Researcher: What surface does this nanobody cover on its target, a bacterial phage-related protein?

Modeller: The N-terminal strand, neighbouring strand residues, and a helical face mixing leucines with charged side chains. None of these binders has been made or assayed, so structures and outcomes alike are predictions.

Researcher: The target is MRFLGDSLQCLREFPEDARHDAGYQLDKVQRGEQPDDFKPMVSVGKGVEELRVTDDSGAYRVIYVARRADAVYVLHAFQKKTQATPKKDIDTAKRRFAQLQRGGK

The starting nanobody is QVQLVESGGGLVQPGGSLRLSCAASGFSIEDLMIGWYRQAPGKQRELVARFVAGLQDVYADSVKGRFTISGDNAKNTVYLQMNSLKPEDTAVYYCNAKPLTVTPTESDYDYWGQGTQVTVSS

A model of the two together, with the target as the first chain:
């Protein structure tokens, strides 16, 4: 798995249970399996998905690119503090997806 | 760039224990995805365990409950503690590292150690 921008640091700042579950689910994607709870993110780009993780402290999201031949690419990681995903988090994911596509990845 | 040195292999009896070490240089282990792989004679190399600092450790089904992967940031070293060893665990064990963060100029290159032999026999 590979991380764009500050997404690794954001993921590492999740509470321990959420952080470990997110890592476990991303490893499943890296093996060609689906995570237990995810959502397609077609508005961000083709093959983009949102991993959904919940623990006692809240709801957490990881936006990543699935089904690339070389790696799973993590675009963004954040805590969902409202029912709707904030536009800024969607725009961050879109920007990083565009950067990944320009790099030929 | 990244250099990996494995150590701790050897000959043990069934039920015994060994601890493998993967000492990294050139990068902090906090910036690497580090895996232990093994290859038995006539077989393909297989993942045994994977370490990413701060994330859940991953194990092959065949080693779950017997092997534990861990990192020591001060020594920049990842360990594989192998307990309840079986003859089927006999293989050359390899450490692998890949940088976690993508940059525009970064190479997608894996780094491999030289391997350390583990032999489990009566």
């Amino acid at each position: 798995m590979r991380f764009l921008g500050d997404s690794l640091q954001c993921l590492r700042e999740f509470p321990e249970d959420a952080r470990h579950d997110a890592g476990y689910q991303l490893d499943k994607v890296q093996r060609g399996e689906q995570p237990d709870d995810f959502k397609p993110m077609v508005s961000v780009g083709k093959g983009v998905e949102e991993l959904r993780v919940t623990d006692d402290s809240g709801a957490y999201r990881v936006i990543y690119v699935a089904r690339r031949a070389d790696a799973v690419y993590v675009l963004h990681a954040f805590q969902k503090k409202t029912q709707a995903t904030p536009k800024k988090d969607i725009d961050t994911a879109k920007r990083r997806f565009a950067q990944l596509q320009r790099g030929g990845k | 760039q990244v250099q990996l040195v494995e150590s701790g292999g050897g000959l043990v009896q069934p039920g015994g224990s060994l601890r493998l070490s993967c000492a990294a240089s050139g990068f902090s282990i906090e910036d690497l995805m580090i895996g232990w792989y093994r290859q038995a004679p006539g077989k393909q190399r297989e993942l045994v365990a994977r370490f990413v600092a701060g994330l859940q450790d991953v194990y092959a089904d065949s080693v779950k409950g017997r092997f534990t992967i861990s990192g020591d940031n001060a020594k920049n070293t990842v360990y594989l503690q192998m307990n309840s060893l079986k003859p089927e665990d006999t293989a050359v064990y390899y450490c692998n590292a890949k940088p976690l963060t993508v940059t525009p100029t970064e190479s997608d290159y894996d780094y491999w150690g030289q391997g350390t032999q583990v032999t489990v026999s009566s």

Numbering is sequential along each chain, with no antibody scheme. Mutations are the nanobody's, and the residues they touch are the target's.

In CDR2, Leu55 lies against Leu11 and Arg19; in CDR3, Lys98 rests on Arg2. What is the effect of Leu55Ala with Lys98Arg?

Modeller: Negative, and strongly so in the prediction, with no reliable docking. Alanine may leave Leu11 uncovered, but either mutation could be responsible. The starting design remains the parent, the best so far.

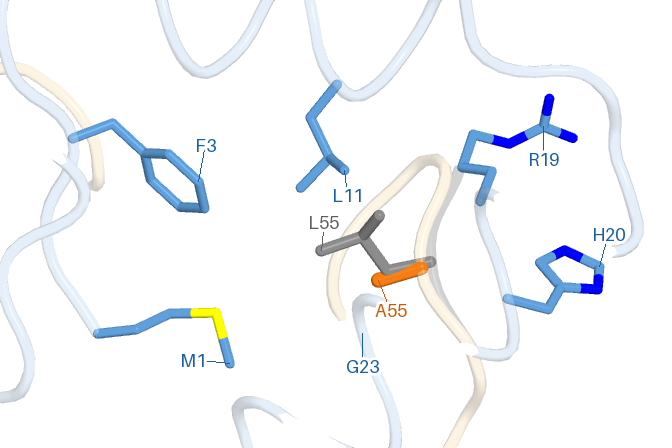
Leu55Ala laid onto the parent's pose near target Leu11 and Arg19, with the old side chain gray, the new orange and target residues blue. These views use one predicted model apiece and draw its polar contacts as dashes; the text counts only contacts that most of the models share.

Researcher: Val102 in CDR3 touches Arg2, Leu4 and Tyr73 and pairs backbones with Phe3. Does Val102Asp attach better?

Modeller: No, it is predicted to attach far less well, with no settled position. Burying a charge beside Leu4 and Tyr73 is probably costly.

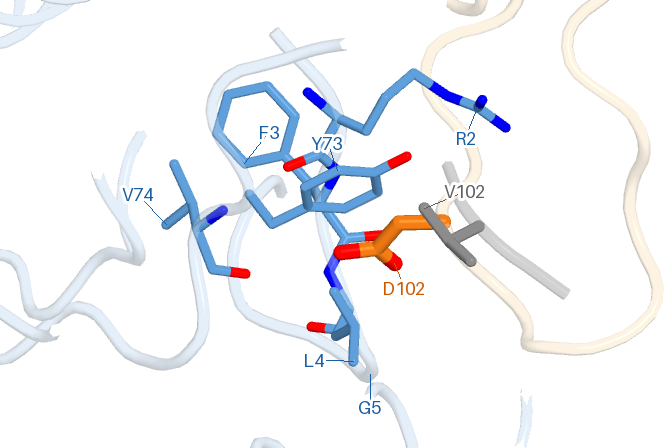
Val102Asp laid onto the parent's pose near target Arg2, Leu4 and Tyr73.

Researcher: The backbone of Ala53 in CDR2 hydrogen-bonds to Arg12. Leu100 in CDR3 pairs backbones with Phe3 and nestles against Phe3 and Leu8. Does Ala53Trp with Leu100Trp gain affinity?

Modeller: No, predicted affinity falls sharply, and no convincing complex forms. Either bulky ring might crowd the interface.

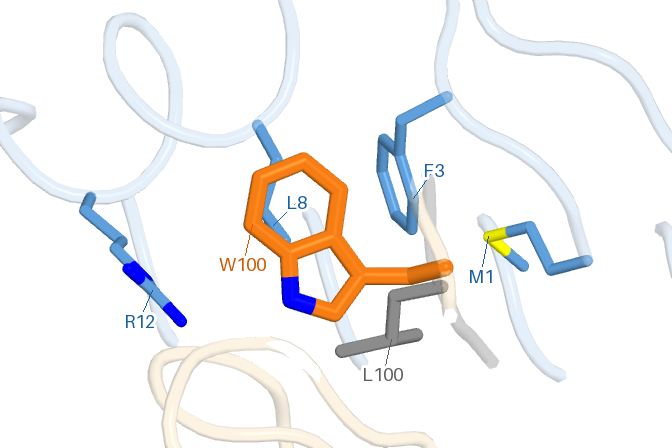
Leu100Trp near target Phe3 and Leu8.

Researcher: Met33 in CDR1 grazes Met1 and Gln30, and the backbone of Thr101 in CDR3 bonds to Arg2. Does Met33Gln with Thr101Met do anything?

Modeller: Yes, it strengthens predicted binding and becomes the parent. Gln33 hydrogen-bonds to Gln30 and the backbone of Met1, while Met101 keeps the Arg2 bond and reaches Leu8. Polar pairing, added hydrophobic contact or both could explain it.

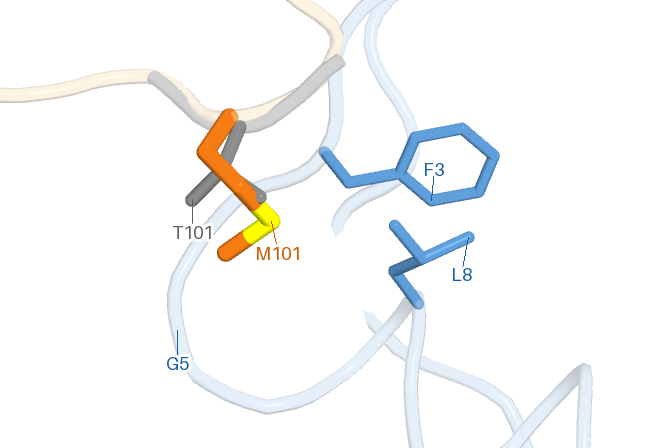
Thr101Met near target Phe3, Gly5 and Leu8.

Researcher: Gln56 in CDR2 leans on His20 and Tyr24. Does Gln56Leu favour binding or disfavour it?

Modeller: The prediction favours it, so it carries forward. Leucine shifts onto Gly23 and Asp27. Glycine has no side chain, which probably leaves a flat patch of helix for a nonpolar group.

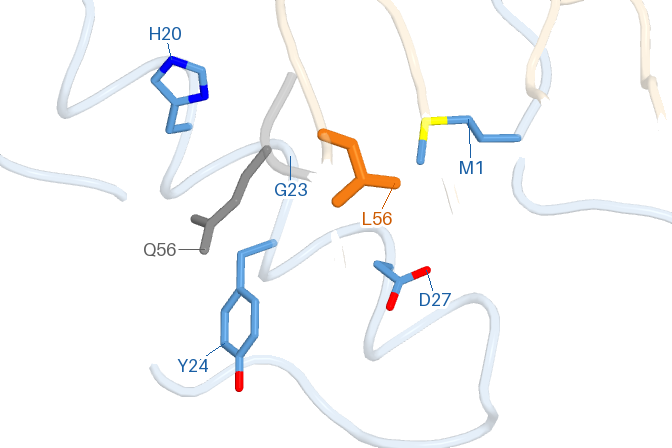
Gln56Leu near target His20, Gly23, Tyr24 and Asp27.

Researcher: The backbone of Gly54 in CDR2 bonds to Arg19, and Leu56 covers Gly23 and Asp27. Does Gly54Trp with Leu56Asn make a weaker binder?

Modeller: Yes, much weaker, as modelled. Trp54 keeps its bond and lies against Arg12 and Arg19, Asn56 bonds to His20, and the nanobody's Asp31 gains a salt bridge to Arg12. But Gln33 loses its bond to Gln30, and Ala53 its bond to Arg12, suggesting a disturbed fit.

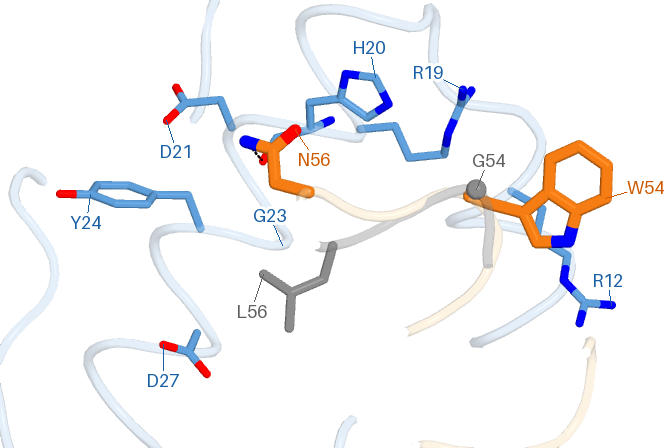
Gly54Trp and Leu56Asn near target Arg12, Arg19 and His20.

Researcher: Leu100 sits on Phe3 and Leu8, while Pro104 in CDR3 has no lasting contact. What is the effect of Leu100Gly with Pro104Leu?

Modeller: Strongly negative in the prediction, with no dependable placement. Lost hydrophobic contact, a floppier loop or both may be responsible.

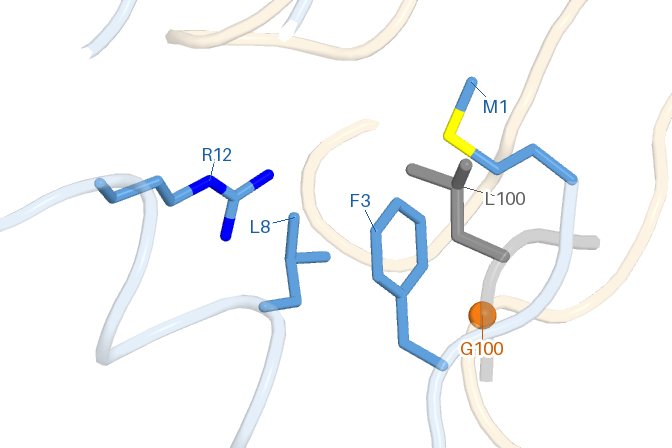
Leu100Gly near target Phe3 and Leu8.

Researcher: With Gly54 bonded to Arg19 and Leu100 against Phe3 and Leu8, does Gly54Glu with Leu100Glu attach better?

Modeller: No, far less well by prediction, and its position is unresolved. Arginines are nearby, yet glutamate may suit neither the hydrophobic patch nor a site shaped around glycine.

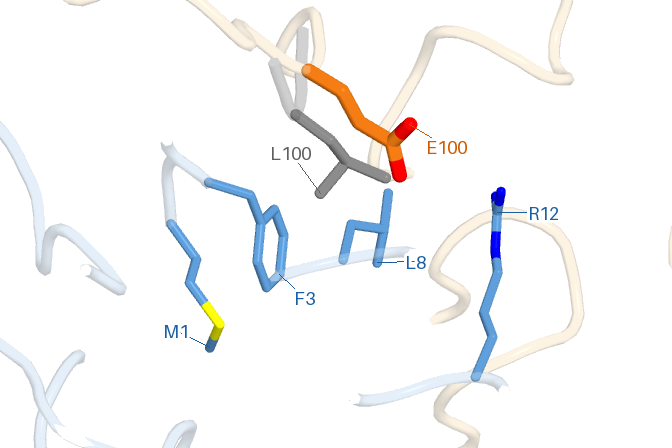
Leu100Glu near target Phe3, Leu8 and Arg12.

Researcher: Leu55 now touches Leu11, Arg19 and Gly23, and Pro104 nothing consistently. Does Leu55Gly with Pro104Asn gain affinity?

Modeller: No, computed affinity drops steeply, without a credible pose. Glycine strips away the side chain covering Leu11, though the proline's loss could contribute.

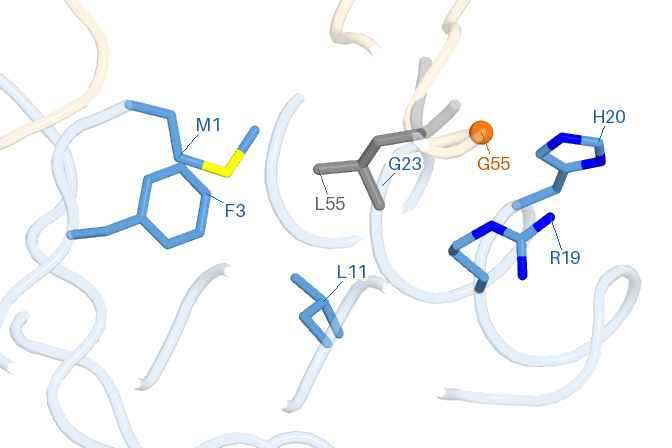
Leu55Gly near target Leu11, Arg19 and Gly23.

Researcher: The backbone of Glu30 in CDR1 bonds to Arg12, and Val58 in CDR2 touches Asp27. Does Glu30Arg with Val58Tyr do anything?

Modeller: Yes, it strengthens modelled binding, giving a new parent. Tyr58 spans Asp27 and Arg31, and that broader contact may help. Arg30 keeps the backbone bond but puts a like charge near Arg12, so its contacts don't explain the gain.

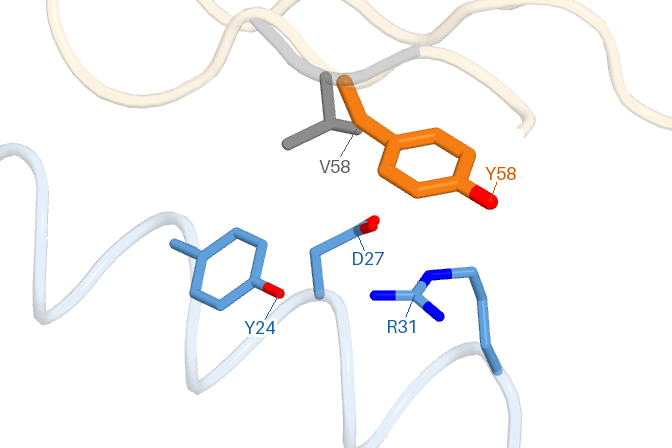
Val58Tyr near target Asp27 and Arg31.

Researcher: Leu100 still contacts Phe3 and Leu8. Does Leu100Arg alone favour binding?

Modeller: The prediction heavily disfavours it and finds no trustworthy arrangement. This isolates the position: a long, charged side chain apparently cannot replace leucine on that nonpolar patch.

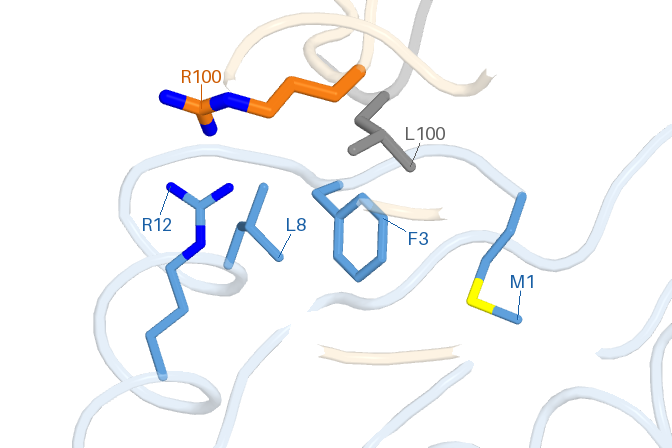
Leu100Arg near target Phe3, Leu8 and Arg12.

Researcher: Arg50 in CDR2 forms a salt bridge with Asp27, close to Arg31, and Leu55 touches Leu11, Arg12 and Arg19. Is Arg50Lys with Leu55Tyr a weaker binder?

Modeller: Yes, it is expected to be far weaker. Lys50 keeps the bridge and Tyr55 touches Leu8, Leu11 and Arg19, but Gln33's bonds and Ala53's bond to Arg12 vanish. The pair may push neighbouring loops out of place.

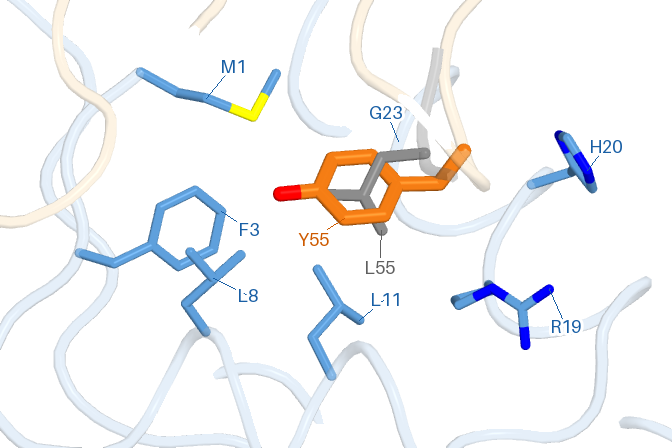
Leu55Tyr near target Leu8, Leu11 and Arg19.

Researcher: Val102 touches Arg2, Phe3, Leu4 and Tyr73, while Pro104 remains free. What is the effect of Val102Met with Pro104Asn?

Modeller: Neutral in the prediction, so the parent stays. Met102 keeps the backbone pairing and touches Leu4, Tyr73 and the target's own Leu100; Asn104 finds no regular partner. Position 102 seems to accept another hydrophobic side chain.

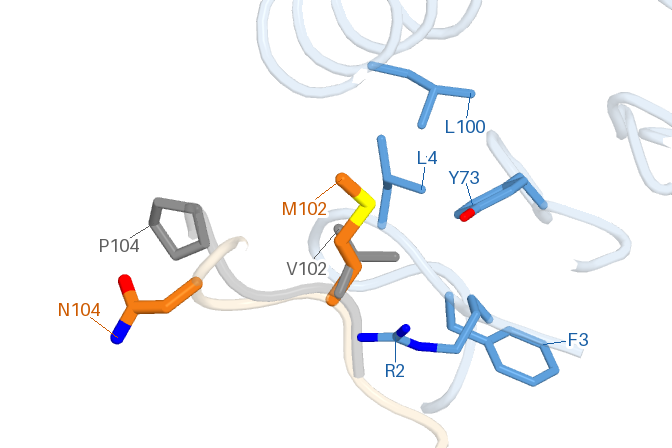
Val102Met and Pro104Asn near target Leu4, Tyr73 and Leu100.

Researcher: Arg50 bridges to Asp27, which Leu56 also touches. Does Arg50Tyr with Leu56Ile attach better?

Modeller: No, it is predicted to attach less well. Tyr50 hydrogen-bonds to Asp27 and Gln30, Ile56 touches Met1, Gly23 and Asp27, and the nanobody's Glu106 pairs with Arg2. These may not repay losing the Asp27 bridge and Lys98's contact with Arg2.

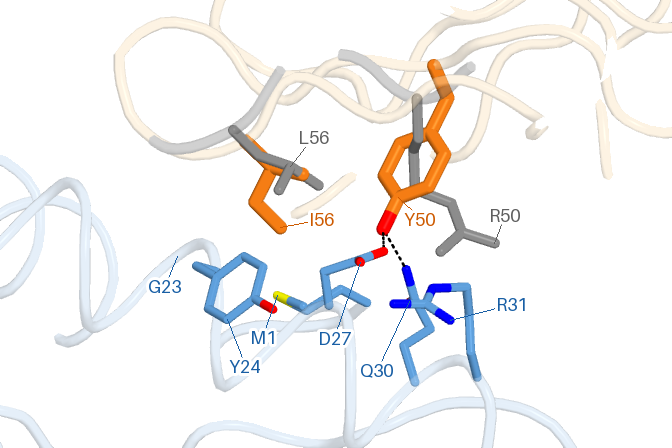
Arg50Tyr and Leu56Ile near target Gly23, Asp27 and Gln30.

Researcher: Tyr58 lies across Asp27 and Arg31. Is Tyr58Arg a gain-of-affinity mutation?

Modeller: No, it reduces predicted affinity. Arginine touches both and adds a salt bridge to Asp27, but brings positive charge beside Arg31. A neutral ring probably suits this mixed-charge spot better.

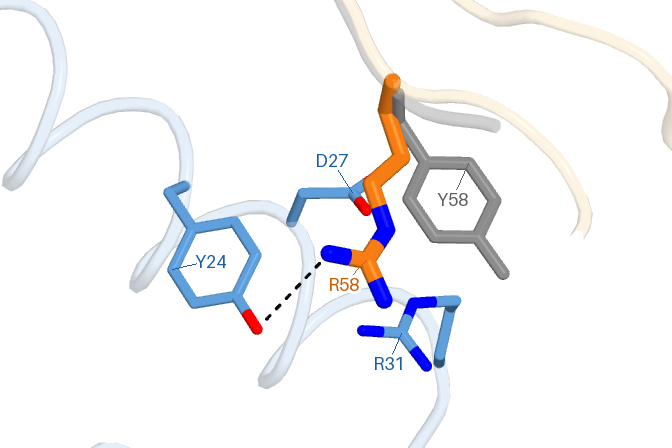
Tyr58Arg near target Asp27 and Arg31.

Researcher: Leu56 touches Asp27, and Leu100 touches Phe3 and Leu8. Does Leu56Phe with Leu100Ile do anything?

Modeller: Yes, it greatly weakens computed binding. Phe56 adds Met1 and Gly23, and Ile100 keeps leucine's contacts. Leu55 moves off Arg19 toward Phe3 and Gly23, and Lys98 leaves Arg2, but the contacts don't explain so large a loss.

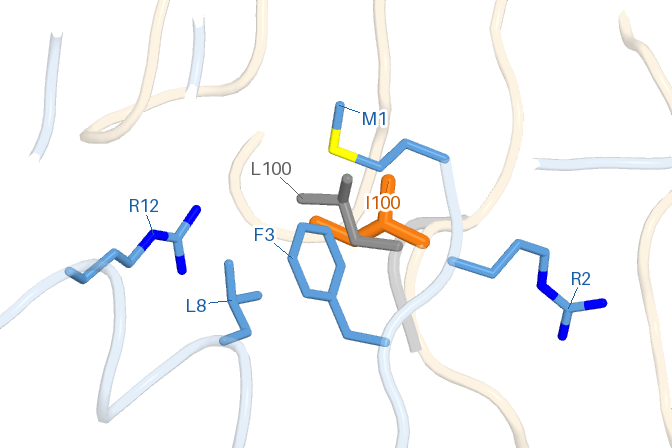
Leu100Ile near target Phe3 and Leu8.

Researcher: Ala53 bonds through its backbone to Arg12, and Tyr58 covers Asp27 and Arg31. Does Ala53Pro with Tyr58Val favour binding?

Modeller: It disfavours it in the model. Pro53 keeps the bond, while Val58 reaches only Asp27. Uncovering Arg31 may cost something, as may proline's rigidity.

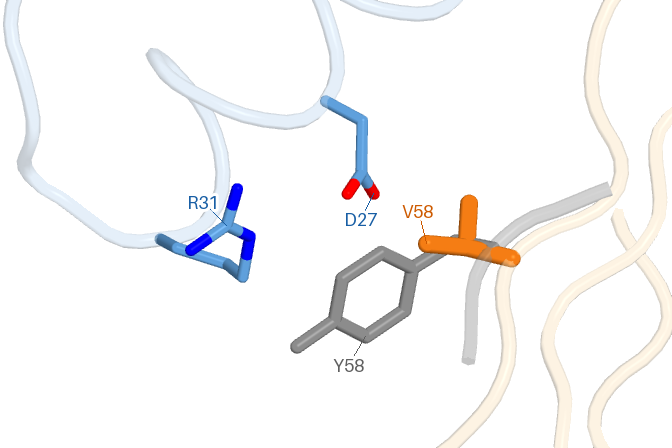
Tyr58Val near target Asp27 and Arg31.

Researcher: Which design is best overall?

Modeller: The one carrying Glu30Arg, Met33Gln, Gln56Leu, Val58Tyr and Thr101Met. It is predicted to bind far better than the start, with a confidently modelled interface.

Its sequence is QVQLVESGGGLVQPGGSLRLSCAASGFSIRDLQIGWYRQAPGKQRELVARFVAGLLDYYADSVKGRFTISGDNAKNTVYLQMNSLKPEDTAVYYCNAKPLMVTPTESDYDYWGQGTQVTVSS

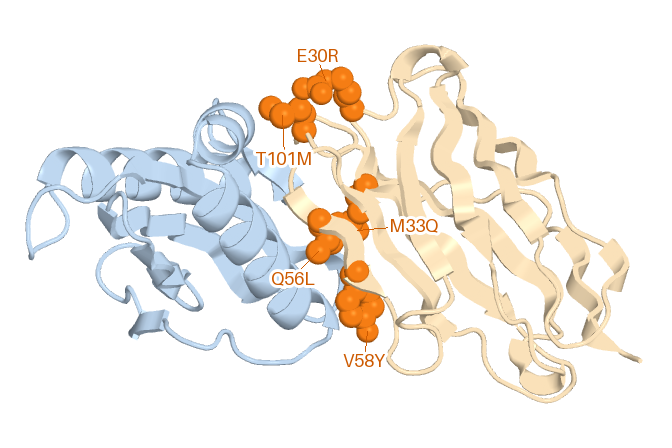
The final complex, target pale blue and nanobody pale orange, with side chains differing from the start as orange spheres.

Researcher: What does this target want from a binder?

Modeller: The predictions favour a CDR3 that pairs backbones with target Phe3 and offers hydrophobic side chains: leucine at 100, valine or methionine at 102, and possibly methionine at 101. The nanobody's Asp108 supplies a salt bridge to target Arg2.

Along the helices, they favour leucines at 55 and 56, neutral Tyr58, and Arg50 paired with target Asp27, with polar Gln33 nearby. Support for positions 33, 50, 55 and 101 comes only from paired mutations.

They argue against arginine at 58 or 100 and aspartate at 102 and, less certainly, against resizing Leu55 or Leu100 or enlarging Ala53 or Gly54. An extra salt bridge does not guarantee better predicted binding.